# Fitting a minibinder to a putative gamma-glutamylcyclotransferase

A tryptophan near the C-terminus marks the site on this target, a putative gamma-glutamylcyclotransferase from Microascaceae. Around it lie nonpolar side chains, charged groups and accessible backbone. All structures here are computed, and every verdict on binding is a prediction drawn from a modelled interface, not a measurement.

Target sequence: MSKPNGTERLRAVEDTTPTPEPNNSNGPFTSFFYGTLMAPEVLFSVIYGRKNPGKVFEDLHTFHPAILDNHARRVLAFADYPGVVPQEGESVQGVYVTGLTDANMERLDIFEGSEYVREKVKVRLLENGETRETEVYIYLHAEDLKEGEWDFEHFKKEKLALWSRE

Starting binder: SFFEEVKEEMLEKLKKLAEKYPEEADEVNFWYQFVFRRMQRVLQRGGENVSKEEIKAMLNEIIEAAEALEGEFFEELIELLKELLEELQ

This is the structural model for those sequences.
Amino acid sequence: MSKPNGTERLRAVEDTTPTPEPNNSNGPFTSFFYGTLMAPEVLFSVIYGRKNPGKVFEDLHTFHPAILDNHARRVLAFADYPGVVPQEGESVQGVYVTGLTDANMERLDIFEGSEYVREKVKVRLLENGETRETEVYIYLHAEDLKEGEWDFEHFKKEKLALWSRE
Amino acid sequence: SFFEEVKEEMLEKLKKLAEKYPEEADEVNFWYQFVFRRMQRVLQRGGENVSKEEIKAMLNEIIEAAEALEGEFFEELIELLKELLEELQ
Repeated sequence: MSKPNGTERLRAVEDTTPTPEPNNSNGPFTSFFYGTLMAPEVLFSVIYGRKNPGKVFEDLHTFHPAILDNHARRVLAFADYPGVVPQEGESVQGVYVTGLTDANMERLDIFEGSEYVREKVKVRLLENGETRETEVYIYLHAEDLKEGEWDFEHFKKEKLALWSRE
Repeated sequence: SFFEEVKEEMLEKLKKLAEKYPEEADEVNFWYQFVFRRMQRVLQRGGENVSKEEIKAMLNEIIEAAEALEGEFFEELIELLKELLEELQ
């Protein structure tokens, strides 16, 4: 494993490399999803290219309702997807997903694009109250966000087929 | 709106192309998601006032990405996108 920069500062820059700290940190990864990727059909369409990838791939993942504290989910006026930003005193209910591979994360990063950045956070599982360290896609352009609730049920009813494929 | 018409046309054509190339389905479907995400970005930035220039820029970005790839799917995708680009001028 090569390290291109100073070693004592490595913690701040090892976000996307296959070369973690000397400890095992290559995954599998987890993420907290709060928008369109809460629908397994959308997630699997992105990371596997099919909404129904088959039992072998589906069994790699677990899905756990969870809460992200001190963040807010906001509406993007003319898009089907929301954005989340830090906001003290507000909370977001979403899904904590496990078993994500390096390849899965690469596809997610490409899919989310430059509008988002991955950040480390802690979430609380609804099933048992336990805390998990994970990552969330934080929306970078606060000026695009509007107040209001992003309607996941409307998304599922009206938009889901456009966001997922066989 | 004009952008919604372009979007619906693109998604319908991409769906038909994806059905034509089932043996490469996983990669083709990821490319579909890539394209779909870029269309959503245009909508988010432009809203009701998406300009022809924004649509042209999106189409050119997709064409350039597809030109780096090999396969009949990408060749047909490029032809479709160039037809749309010509309709916009």

The 89-residue binder lays its second helix across the site, with its Gln33, Phe36 and Gln40 meeting that tryptophan, Trp163. Each candidate is made from and compared with the parent sequence, the best design so far.

## Q40Y

What happens when tyrosine replaces the binder's Gln40, in helix 2?

The result is a large predicted loss, and the parent stays. Gln40 hydrogen-bonds to the backbone of the target's Asp80 and rests against Asp80, Tyr81 and Trp163. The candidate cannot be placed reliably, but a rigid ring plausibly fails to reproduce the amide's fit.

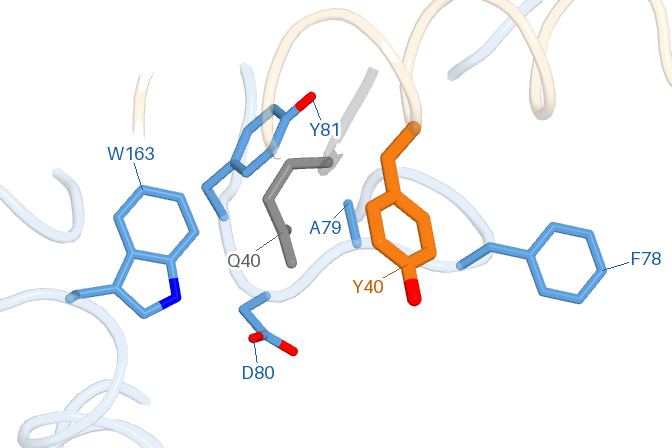
Q40Y near Asp80, Tyr81 and Trp163, with the old side chain gray, the new one orange and target residues blue. Throughout, dashed lines are the polar contacts of just the one model drawn; the text counts only contacts that most of the models share.

## R37F + G47V

How does the binder fare with phenylalanine at 37 in helix 2 and valine at 47 in the following loop?

Predicted binding is sharply reduced, so neither is kept. Arg37 forms a salt bridge with the target's Glu112 and a hydrogen bond to the Phe111 backbone, whereas Gly47 only grazes Phe78. Losing the charge is a likely cause, but with paired substitutions and no dependable pose, the blame cannot be assigned.

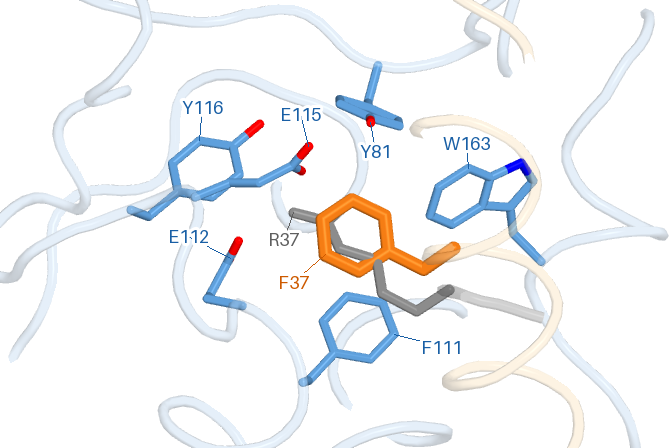
R37F near the target's Tyr81, Phe111 and Glu112.

## Q44V

What does valine do in place of Gln44, late in helix 2?

It brings a predicted gain and joins the parent sequence. The hydrogen bond to the target's Asp144 disappears, but valine still touches Leu76 and Asp144 and adds Ala79. The binder shifts, bringing its Arg37 against Trp163 and its Arg41 into a salt bridge with Glu115. Compact nonpolar packing seems to outweigh the lost bond.

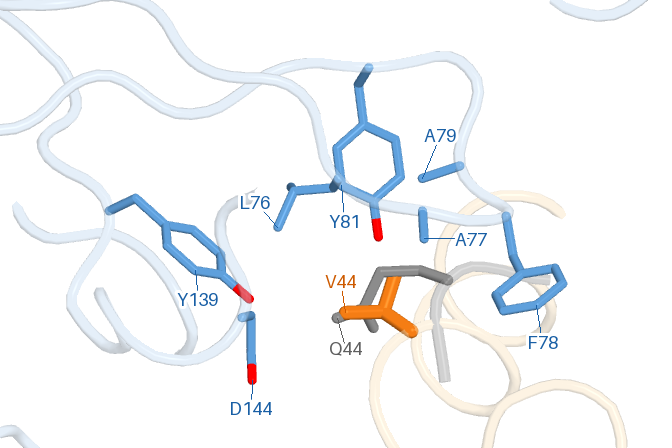
Q44V near the target's Leu76, Ala79 and Asp144.

## Q40V

What about valine at position 40?

The modelled interaction gets much weaker, and Gln40 stays. In the parent, glutamine hydrogen-bonds to both the backbone and side chain of the target's Asp80. Valine's side chain can do neither, which may be why no trustworthy pose emerges.

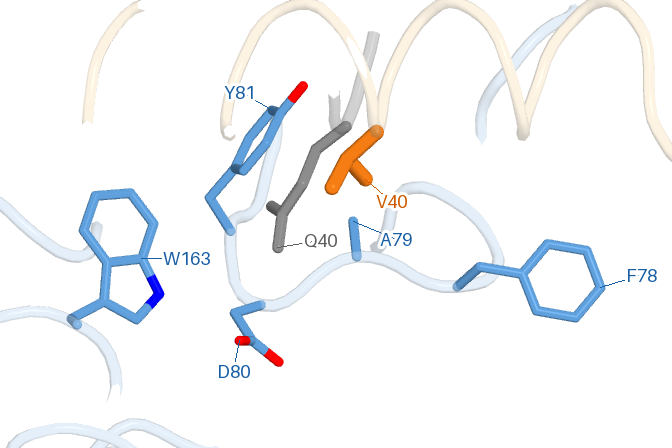
Q40V near the target's Ala79, Asp80 and Trp163.

## Q40F

How does phenylalanine compare with glutamine at 40?

It gives a large predicted loss and is discarded, its pose too uncertain to interpret. Small nonpolar, aromatic and hydroxyl-bearing replacements all fare badly, suggesting that the target's Asp80 loop needs the amide's particular reach and hydrogen bonding.

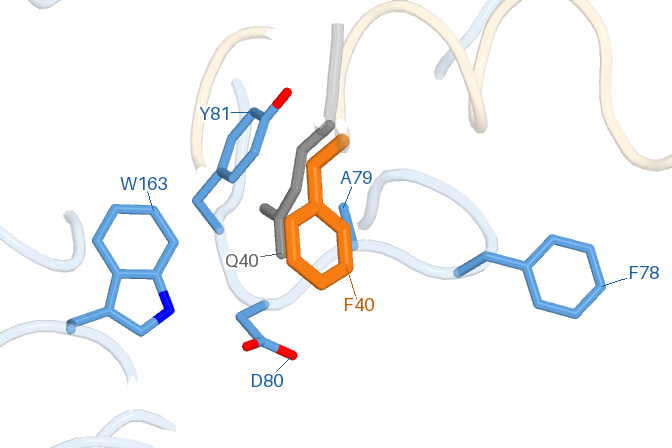
Q40F near the target's Asp80, Tyr81 and Trp163.

## R37K

What follows from exchanging the binder's Arg37 for lysine?

Predicted binding is improved, and Lys37 is carried forward. Like arginine, it lies along the target's Tyr81, Phe111 and Trp163 and pairs with Glu112, though it no longer packs against that glutamate. The contacts hardly explain the gain; perhaps the slimmer tip fits more easily among the rings.

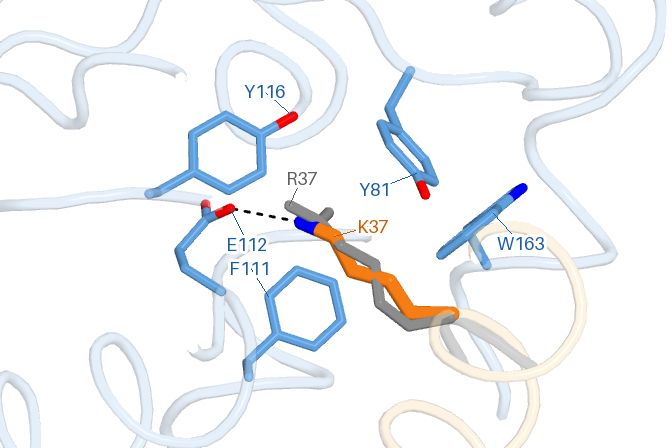
R37K near the target's Tyr81, Phe111, Glu112 and Trp163.

## F36W + V44I

What is the effect of enlarging both Phe36 and Val44 in helix 2?

The modelled interaction gets weaker, and the parent stands. Trp36 meets the target's Leu162 and Trp163 as phenylalanine does, and Ile44 adds Tyr81 to valine's partners. However, the backbone of the binder's Arg41 loses its hydrogen bond to Tyr81. Extra bulk at either position may disturb how the helix sits.

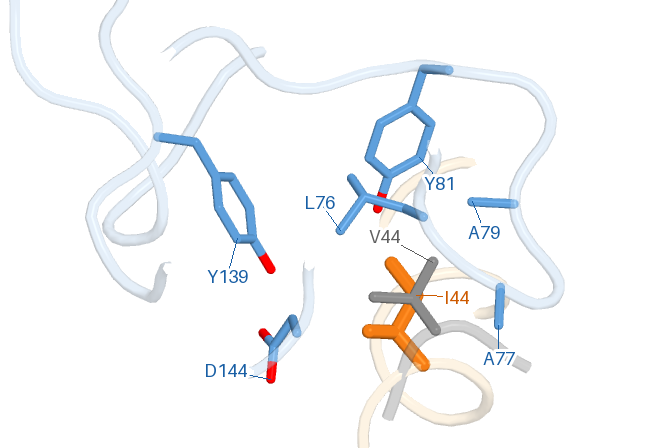
V44I near the target's Leu76, Ala79, Tyr81 and Asp144.

## Q33L + F36L

How do leucines at 33 and 36, a helical turn apart, affect the binder?

Together they yield a predicted gain, and both enter the parent sequence. Gln33 touches the target's Phe111 and Trp163; Leu33 also reaches Ser45, Val46 and Arg165. Leu36 retains Leu162 and Trp163. The pose moves, and the binder's Arg45 loses a salt bridge to Glu115. Fuller nonpolar packing at 33 is a reasonable explanation, although neither substitution is tested alone.

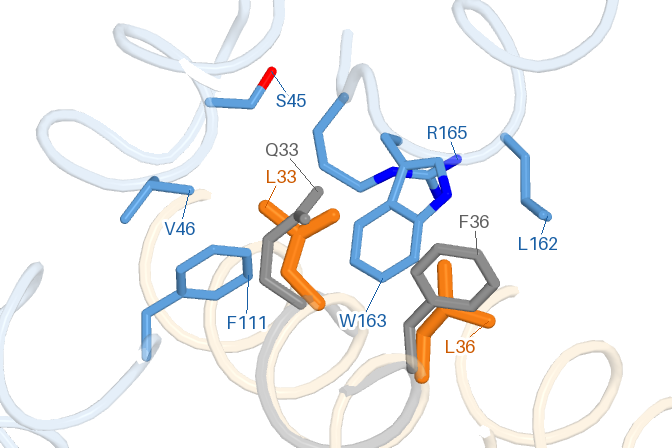
Q33L + F36L near the target's Val46, Phe111, Leu162 and Trp163, with the old binder laid onto the new pose.

## R41G

What happens when Arg41 in helix 2 becomes glycine?

Predicted binding is improved, so Gly41 is kept. The salt bridge to the target's Glu115 goes, while the binder's backbone hydrogen bond to Tyr81 survives. In the shifted pose, the backbone of the binder's Lys37 also bonds to Tyr81, and its Arg38 bonds to the Glu112 backbone. Glycine usually destabilizes helices, but here it may let the helix settle closer.

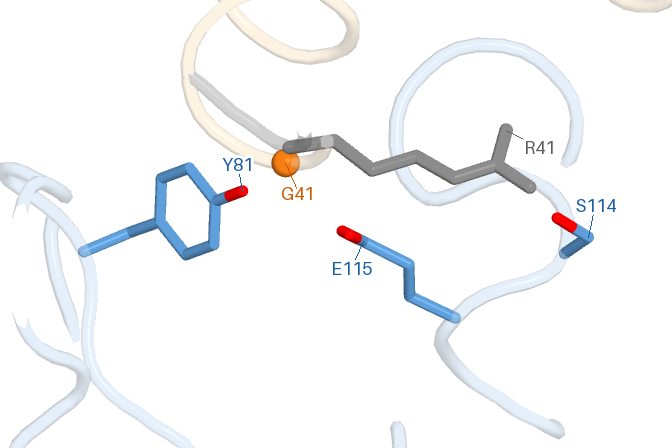
R41G near the target's Tyr81, Ser114 and Glu115.

## E48N

What does asparagine do at 48, in the loop after helix 2?

Predicted binding is essentially unchanged, and Glu48 remains. Either residue merely brushes the target's Phe78, so charge here seems to matter little. The binder's Arg45 stops packing against His141 at no evident cost.

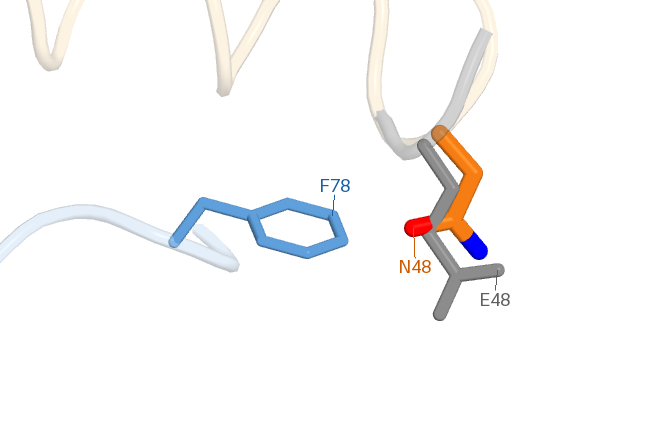
E48N near the target's Phe78.

## F30L + R38L

How does the design respond to leucines at 30 and 38 in helix 2?

This pair produces a predicted loss and is dropped. Leu30 keeps the target's Arg107 and Ile110 but misses Val46, which phenylalanine reaches. Leu38 has no lasting partner, whereas arginine pairs with Glu115 and hydrogen-bonds to the Phe111 and Glu112 backbone. Either sacrifice could account for the result.

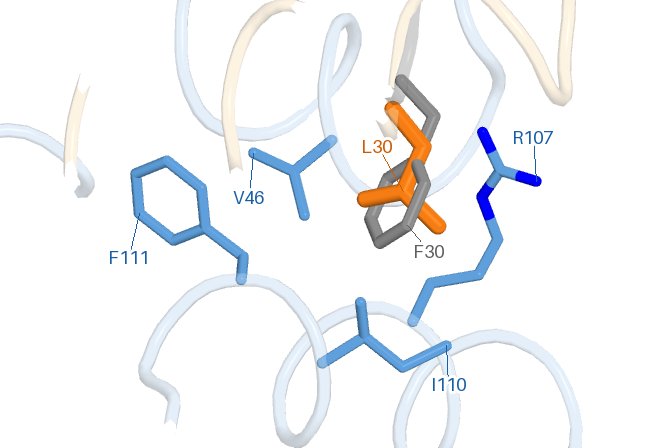
F30L near the target's Val46, Arg107 and Ile110.

## E27I

What comes of replacing Glu27, early in helix 2, with isoleucine?

The modelled interaction gets weaker, so glutamate stays. Its salt bridge with the target's Arg107 gives way to a glancing contact, and the binder's Asn29 loses a hydrogen bond to Arg165. Leaving Arg107 without its acidic partner is the likely cost.

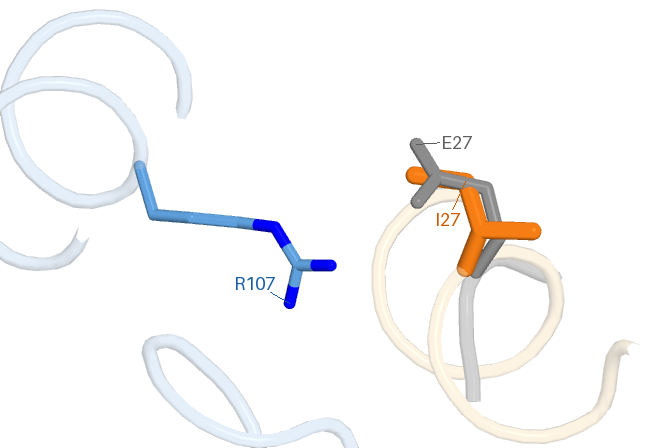
E27I near the target's Arg107.

## L69F

What does phenylalanine do at 69, in the loop after helix 3?

A predicted gain makes this candidate the parent sequence. Leu69 has no consistent contact with the target, but Phe69 reaches Arg9, Arg107 and Ile110. A flat ring suits both arginine and aliphatic side chains, and this added surface apparently outweighs the hydrogen bond lost between the binder's Arg38 and the Phe111 backbone.

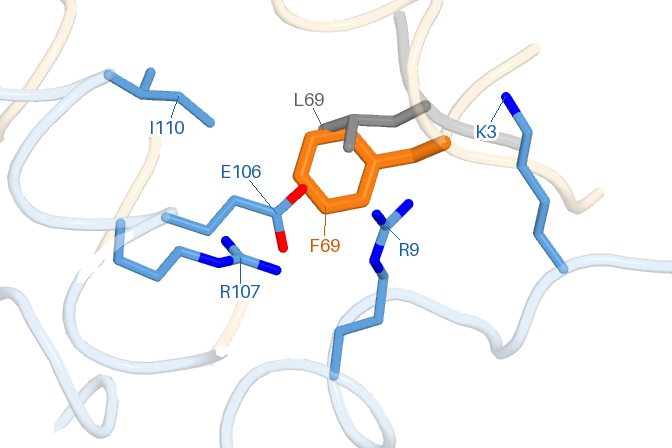
L69F near the target's Arg9, Arg107 and Ile110.

## E64K

How does reversing the charge at 64, in helix 3, play out?

Predicted binding stays about level, and the substitution is not adopted. Neither side chain steadily engages the target. New polar contacts appear elsewhere, with the target's Asn5, Arg9 and Arg11, but bring no clear benefit.

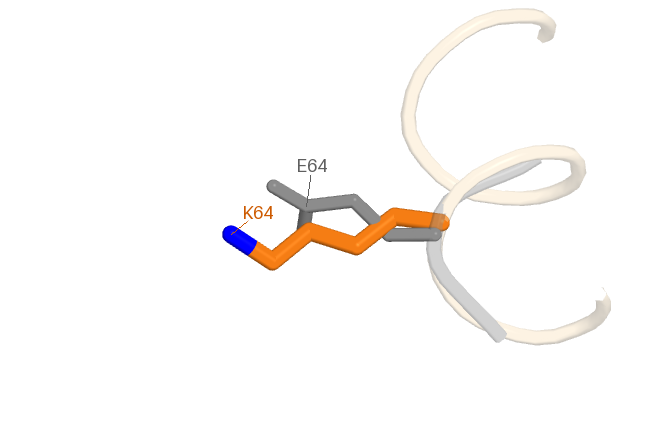
E64K, with no target residue close enough to draw.

## L33H + K37M

What results from histidine at 33 and methionine at 37 in helix 2?

Predicted binding is greatly reduced, and the parent is retained. His33 hydrogen-bonds to the target's backbone at Trp163 and Arg165 but gives up leucine's contacts with Val46 and Phe111. Met37 keeps lysine's aromatic neighbours and adds Tyr116, yet cannot form the Glu112 salt bridge. Lost packing, lost charge or both may be responsible.

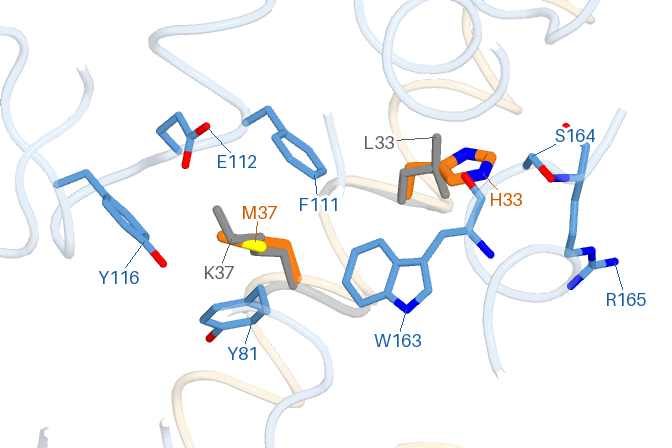
L33H + K37M near the target's Phe111, Glu112, Trp163 and Arg165.

## What the target wants

The best design carries Q33L + F36L + R37K + R41G + Q44V + L69F. Its interface is confidently modelled and represents a large predicted gain over the start.

Final binder: SFFEEVKEEMLEKLKKLAEKYPEEADEVNFWYLFVLKRMQGVLVRGGENVSKEEIKAMLNEIIEAAEAFEGEFFEELIELLKELLEELQ

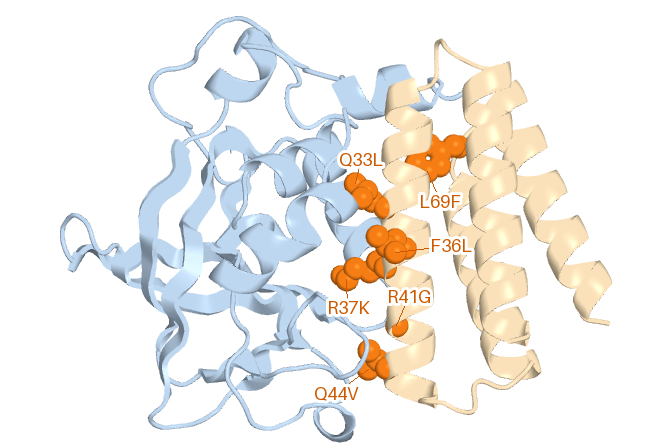
The final complex, with the target pale blue, the binder pale orange and side chains that differ from the start as orange spheres.

The predictions favor an interface carried by helix 2, with glutamine at 40 bonding to the target's Asp80 and lysine at 37 pairing with Glu112. Glutamate at 27 complements Arg107, glycine suits 41 beside Tyr81, and valine suits 44 beside Leu76. Phenylalanine at 69 extends the contact to Arg9, Arg107 and Ile110. On the evidence of paired substitutions, they also favor leucines at 33 and 36 against Trp163, and keeping the binder's Phe30 and Arg38.

They argue against valine or aromatic rings at 40, against giving up the acid at 27 and, less certainly, against neutralizing 37, placing histidine at 33 or enlarging 36 and 44 together. The charge changes tried at the peripheral positions 48 and 64 make little predicted difference.